# Single and combined swaps in a minibinder against a bacterial PTS IIB protein

## The chemical problem

The site on this target mixes several kinds of surface. Flexible, greasy methionines (M14, M18, M83, M89) lie among small polar residues (N11, S15, Q61, T84, T88), two cationic side chains (K22, R63) and two aromatic ones (Y64, Y86). A binder has to cover the nonpolar patches while still satisfying the polar groups between them.

The target is the IIB component of a cellobiose-specific phosphotransferase system from Bacilli, part of the machinery that couples sugar uptake to phosphorylation.

Target sequence: MAEKTIMLVCNAGMSTSMLVTKMKEVAVADKKDYEIFAVSTSKVPEMVANKHIDAILLGPQVRYMASKVKDQAKGIPLEVINMTDYGTMNGKNVIAQAERLF

The binder is an 86-residue minibinder with a small β-sheet and three helices.

Starting binder sequence: MKNLKIYIKNGYVYVELDGKVYGYNVRFADSKAEAFVQVILMAIADKMVEDGVYDKEKIVKAEKEIIKKYGNKEALKIFDEMVKEQ

All structures and outcomes here are computed, not measured: each swap was judged on the modelled complex and on how favorable its interface appeared.

In the starting model, binder strand 3 lay along the target's S15, M83, Y86, G87 and M89. There Y22 and Y24 supplied aromatic surface, and N25 paired backbone to backbone with G87. F28, in the following loop, covered M18, K22, T88 and M89. Helix 1 crossed the middle of the site: E34 and Q38 hydrogen-bonded to S15, L41 and M42 covered Q61 and its neighbors, and D46 formed a salt bridge with R63. Y54, K56 and I59 gathered around the target's Y64. Each trial below changed the parent, meaning the best design up to that point.

## Trial 1: L41A

L41, on helix 1 of the binder, rested against the target's Q61. The swap cut this side chain back to a single methyl group. The variant scored below the parent, which was kept. The model gave no trustworthy placement for the complex, so its contacts cannot be read closely. A likely reason is the loss of nonpolar bulk beside Q61.

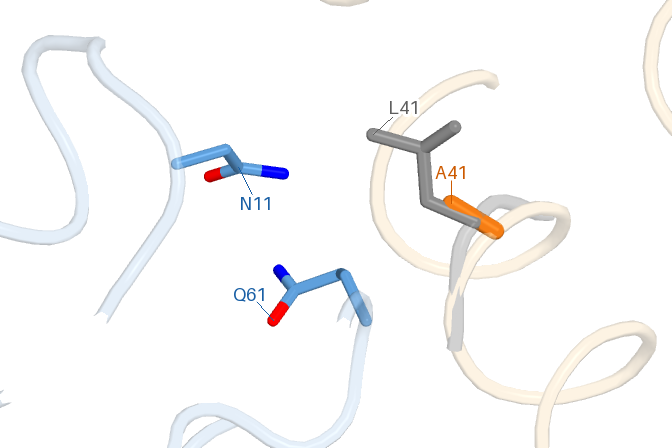
Close-up of L41A, with the old side chain in gray, the new one in orange and target residues N11 and Q61 in blue. Throughout, dashed lines are the polar contacts of just the one model drawn; the description keeps to bonds found in a majority of the models.

## Trial 2: I59V

I59, on binder helix 2, sat against the ring of the target's Y64. Valine is the same kind of side chain, one carbon shorter. In silico, the variant underperformed the parent by a wide margin, and I59 stayed. The predicted complex was not reliable enough to show new contacts. Reduced coverage of Y64 may contribute, though so small a trim does not obviously explain so large a drop.

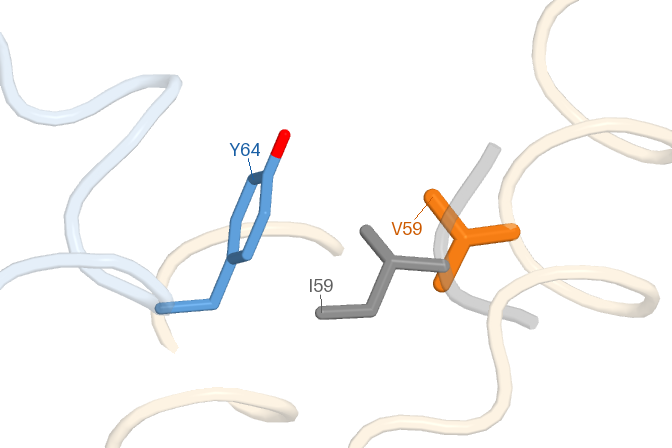
Close-up of I59V, with the variant laid onto the earlier design's pose, beside target residue Y64.

## Trial 3: M82F

M82, on binder helix 3, made only marginal contact with the target's N11. The swap replaced a flexible thioether chain with an aromatic ring. The variant was predicted to bind better and became the new parent. F82 now lay firmly against N11; elsewhere, D46 gained contact with R63 while M42 lost its contact with M83. The larger, flat ring probably covers this edge of the site more fully.

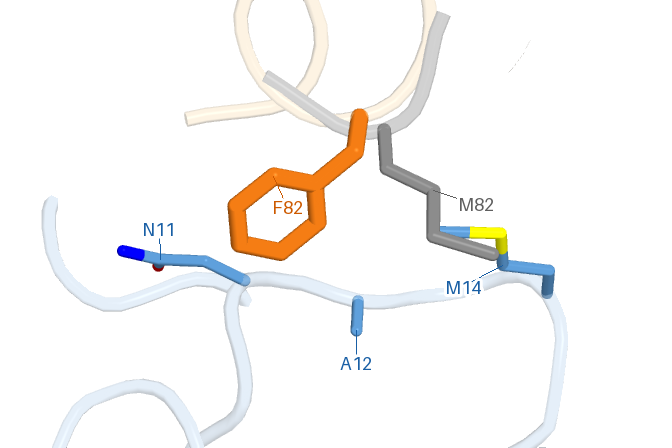
Close-up of M82F, with target residues N11, A12 and M14.

## Trial 4: I78L

I78, one helical turn before F82, had no lasting contact with the target. Leucine has the same number of carbons but branches at a different point. Predicted affinity decreased greatly, so the swap was dropped. The modelled complex was too uncertain to interpret, and the parent's contacts do not explain the result. An indirect effect, through the way helix 3 packs within the binder, is possible.

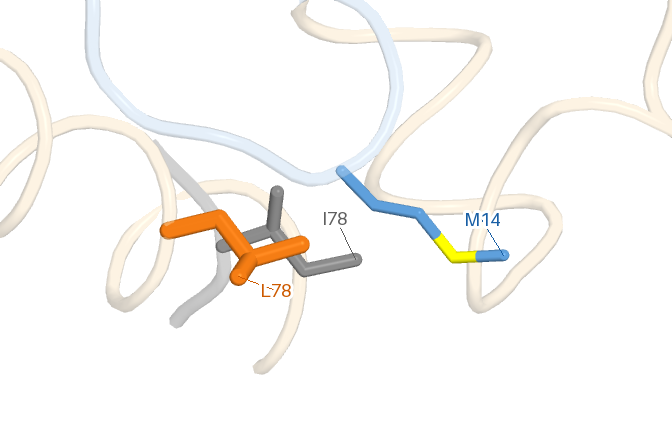
Close-up of I78L, with target residue M14.

## Trial 5: Y54M

Y54, in the loop before helix 2, lay against the target's Y64. The swap exchanged its aromatic ring for a flexible methionine. This was predicted to diminish binding severely, and the parent remained in place. No dependable arrangement of the two chains emerged. Losing an aromatic partner for Y64 is a plausible cause.

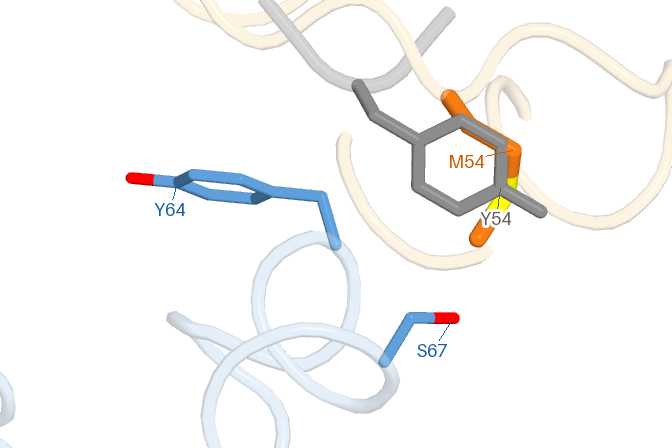
Close-up of Y54M, with target residues Y64 and S67.

## Trial 6: G23A

G23, on binder strand 3, came only marginally close to the target's G87. Alanine adds one methyl group. The variant scored far below the parent and was not carried forward. A23 touched G87 as lightly as glycine had, while contacts were lost farther away: A45 with Q61, D46 with R63, and Y54 with Y64. The methyl group apparently gained nothing locally, but the contacts do not show why distant ones slipped.

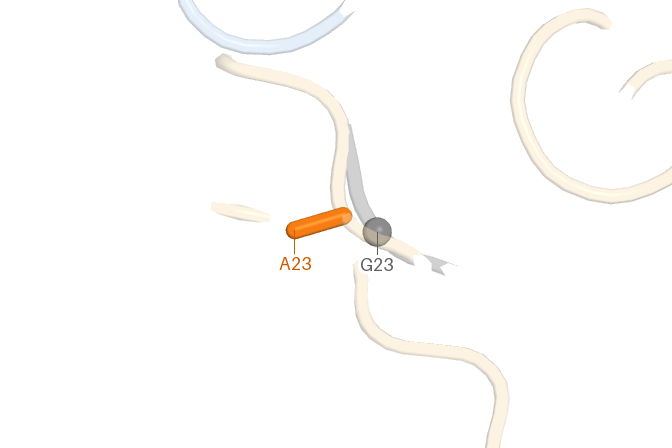
Close-up of G23A, where no target residue is close enough to be drawn.

## Trial 7: Q38Y, M42E and K56Y

Three swaps were made together. Q38 hydrogen-bonded to the target's S15 and Q61, M42 covered P60 and Q61, and K56 lay along Y64. The set placed tyrosine at 38 and 56 and a negative charge at 42. The combination was predicted to bind worse than the parent, which stood. The binder also settled in a different pose: Y38 met M65, E42 came only loosely near N11, A12, Q61 and V62, and Y56 met R63 and M83. Together the swaps removed polar and nonpolar contacts that had suited the old pose, but the trial cannot say which one mattered most.

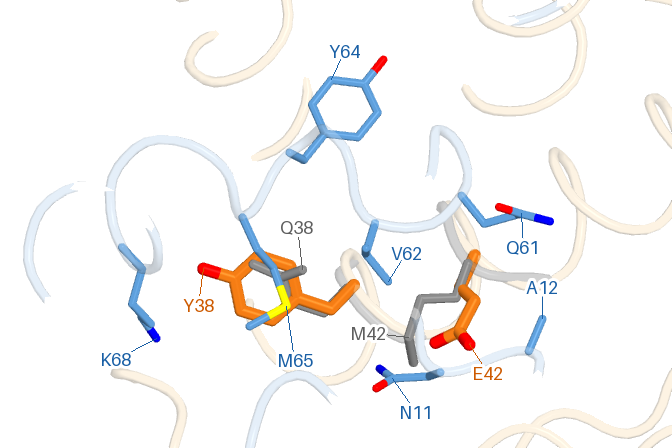
Close-up of Q38Y and M42E, with the old binder laid onto the new pose, near target residues N11, A12, Q61, V62, Y64, M65 and K68.

## Trial 8: L41V

This trial returned to L41 and its contact with the target's Q61, using valine, which is smaller than leucine but larger than alanine. Again the variant scored below the parent, and L41 was retained. V41 still touched Q61, as F82 now did, and Q86 reached V62; but A45 lost Q61 and V49 lost R63. As with alanine, the shorter side chain probably fills the space less well.

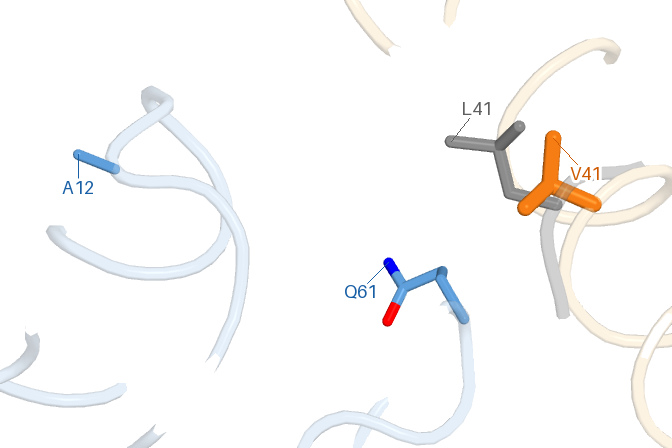
Close-up of L41V, with target residues A12 and Q61.

## Trial 9: V37I

V37, on binder helix 1, had no steady contact with the target. Isoleucine adds one carbon. The variant underperformed the parent in silico by a large margin, leaving V37 in place. The model could not position the complex convincingly, and the known contacts offer no explanation. The extra bulk may disturb packing inside the binder.

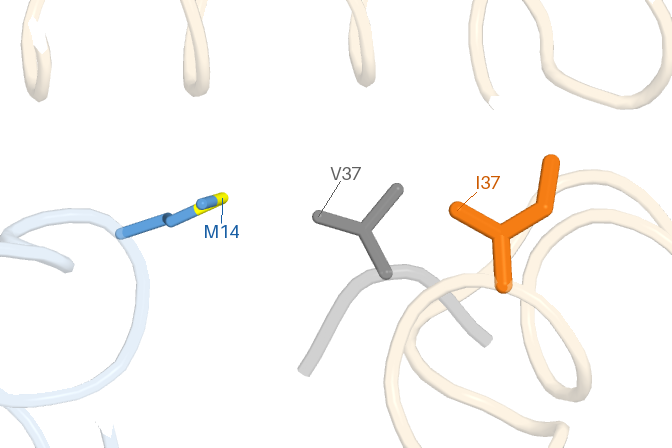
Close-up of V37I, with the variant laid onto the earlier design's pose, near target residue M14.

## Trial 10: V49Q

V49, near the end of helix 1, lay against the target's R63 and Y64. Glutamine is longer and polar. Predicted affinity fell sharply, and the swap was rejected. The computed placement was too doubtful to reveal what Q49 touched. Putting a polar amide where a nonpolar side chain had met Y64 is the likeliest fault.

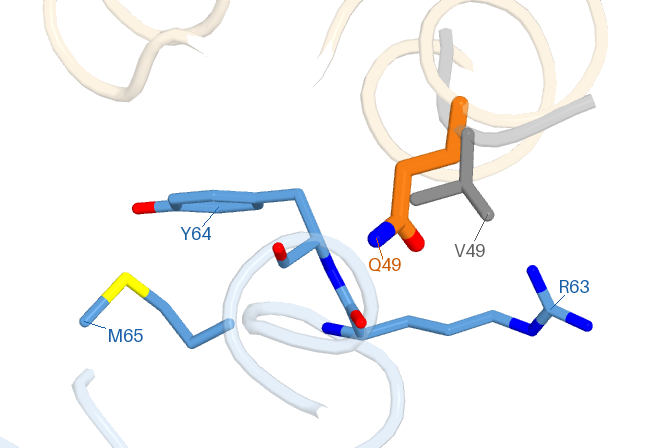
Close-up of V49Q, with the variant laid onto the earlier design's pose, near target residues R63, Y64 and M65.

## Trial 11: Q38R

Q38 hydrogen-bonded to the target's S15 and Q61. Arginine is longer and carries a positive charge. The swap was predicted to weaken binding, and Q38 was kept. R38 was not short of partners: it hydrogen-bonded to S15, Y86 and the backbone of A12. However, its link to Q61 was gone, A45 lost Q61 and Y54 lost Y64. The larger, charged side chain perhaps fitted only at the expense of its surroundings.

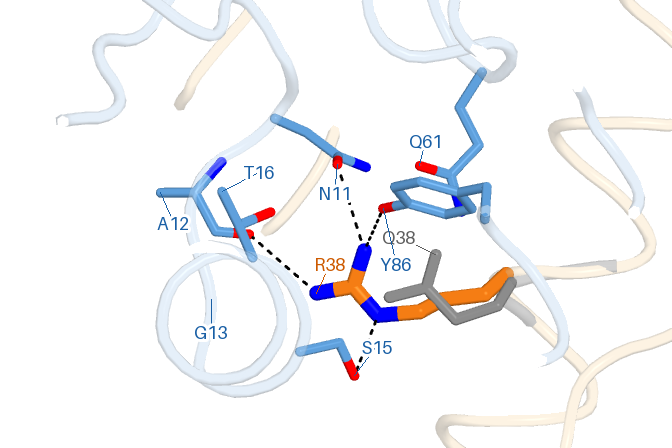
Close-up of Q38R, with target residues N11, A12, G13, S15, T16, Q61 and Y86.

## Trial 12: F82L

F82, by now part of the parent, lay against the target's N11. Leucine is nonpolar too, but smaller and without a ring. The variant scored far below the parent, so F82 remained. L82 made only slight contact with N11 and A12, and the E34 hydrogen bond to S15 disappeared, along with A45's contact with Q61 and Y54's with Y64. Nonpolar character alone seems insufficient here; the size of the ring probably matters.

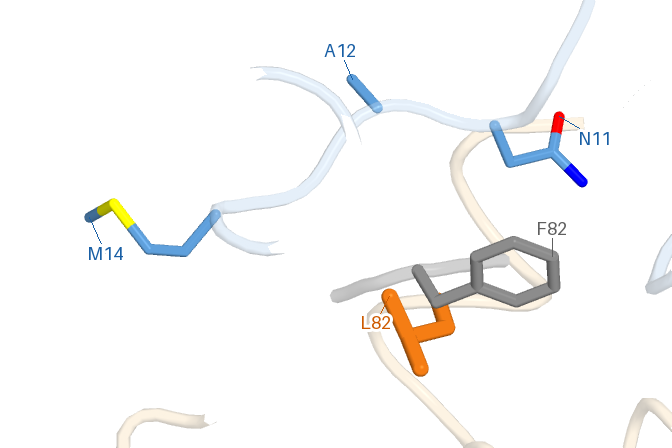
Close-up of F82L, with target residues N11, A12 and M14.

## Trial 13: F82H

The same contact between F82 and the target's N11 was tested with histidine, which keeps an aromatic ring but makes it smaller and more polar. This was predicted to bind much worse, and the parent did not change. No credible pose was obtained. A polar ring probably does not replace the nonpolar surface of phenylalanine.

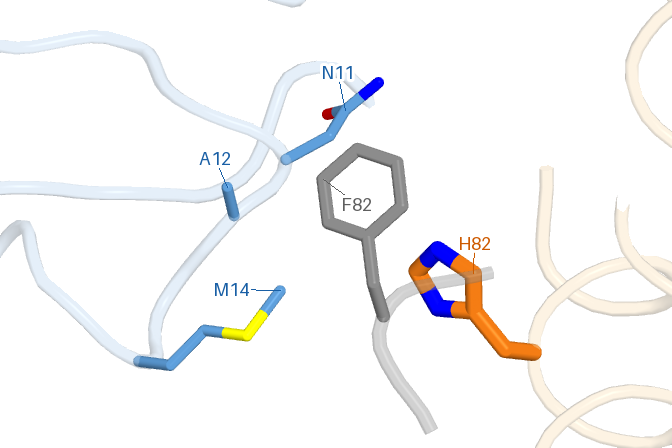
Close-up of F82H, with the variant laid onto the earlier design's pose, near target residues N11, A12 and M14.

## Trial 14: G23F

G23 still made little more than passing contact with the target's G87. Here the swap introduced a full aromatic side chain. The variant outperformed the parent in silico and took its place. F23 lay against T84, a contact glycine could not make. Unlike alanine's methyl group, the ring is probably large enough to add useful surface.

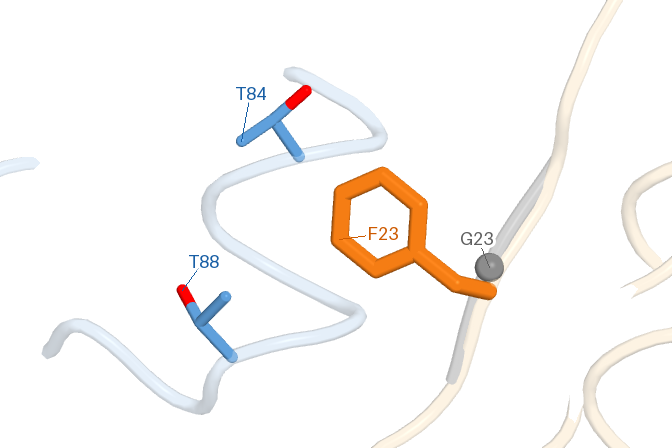
Close-up of G23F, with target residues T84 and T88.

## Trial 15: Y24F

Y24, on strand 3, hydrogen-bonded to the target's S15 and lay against S15, Y86, G87 and M89. Phenylalanine keeps the ring but lacks the hydroxyl. The swap was predicted to boost binding and was carried forward. F24 held all four packing contacts without the hydrogen bond; F23 gained G87, while V49 lost R63. The ring's nonpolar surface appears to matter more here than the hydroxyl.

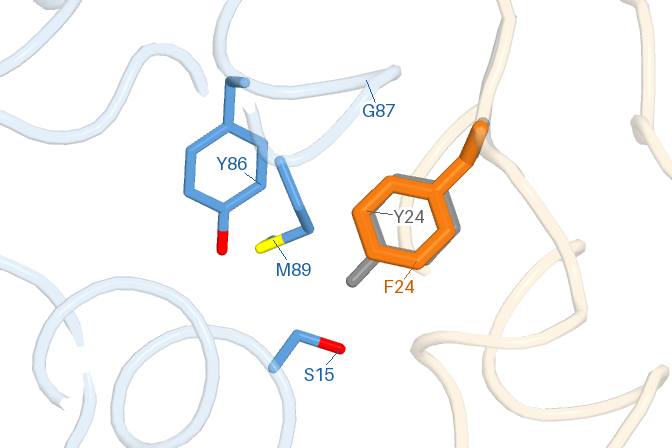
Close-up of Y24F, with target residues S15, Y86, G87 and M89.

## Trial 16: F28Y, D30N and E85N

These three swaps were also made together. F28 covered the target's M18, K22, T88 and M89, D30 touched M14, and E85 touched N11. The set added a hydroxyl at 28 and replaced two acids with neutral amides. The combination scored above the parent, and all three were carried forward. Y28 and N30 kept their predecessors' contacts, while N85 left N11 and only grazed S40. Fewer negative charges may help, but the contacts do not settle it, and no single swap can be credited.

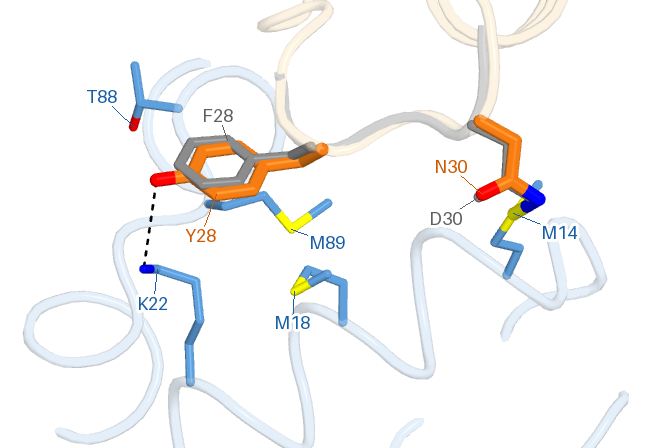
Close-up of F28Y and D30N, with target residues M14, M18, K22, T88 and M89.

## Trial 17: E34I

E34, on helix 1, lay against the target's M14 and hydrogen-bonded to S15. Isoleucine is nonpolar and cannot make that bond. Predicted affinity decreased greatly, and E34 was retained. The resulting complex was not modelled with confidence. Losing the polar partner for S15 is the simplest explanation.

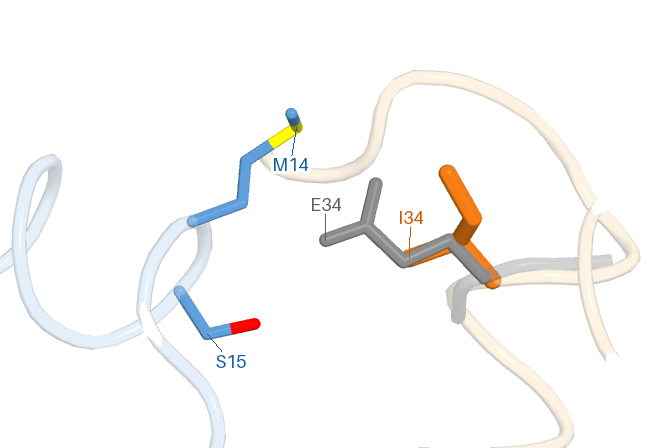
Close-up of E34I, with target residues M14 and S15.

## The resulting design

The best design was the parent left by trial 16, carrying G23F, Y24F, F28Y, D30N, M82F and E85N. It was predicted to bind far better than the starting binder, through a confidently modelled interface.

Best binder sequence: MKNLKIYIKNGYVYVELDGKVYFFNVRYANSKAEAFVQVILMAIADKMVEDGVYDKEKIVKAEKEIIKKYGNKEALKIFDEFVKNQ

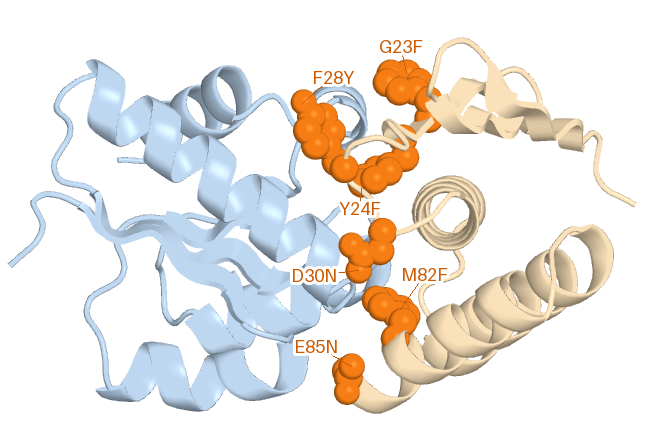
The whole final complex, with the target in pale blue, the binder in pale orange and the side chains that differ from the start shown as orange spheres.

## What this target wants from a binder

The predictions favor aromatic surface along strand 3 and at the end of helix 3. Phenylalanine did best at 23, where glycine and alanine offered too little; at 24, where the hydroxyl proved dispensable; and at 82, where methionine, leucine and histidine all ranked lower. These rings meet the target's T84 and G87, its S15, Y86 and M89, and its N11, respectively.

Helix 1 needs a more exact mixture. Leucine at 41 was favored over both shorter side chains beside Q61. Glutamate at 34 was favored over isoleucine near S15, and glutamine at 38 over arginine. Tyrosine at 38 also did poorly, but only in company with other swaps. D46 kept its salt bridge with R63 and N25 its backbone pairing with G87; neither was tested by a swap, so their importance is inferred from contacts alone.

Around the target's Y64, the predictions favor valine at 49, isoleucine at 59 and tyrosine at 54. Polar or trimmed replacements at the first two are best avoided, as is methionine at 54.

Tyrosine at 28 and asparagine at 30 and 85 are supported only as a set. Finally, V37 and I78 tolerated no tested change despite lacking steady target contacts, so residues behind an interface deserve the same caution as those within it.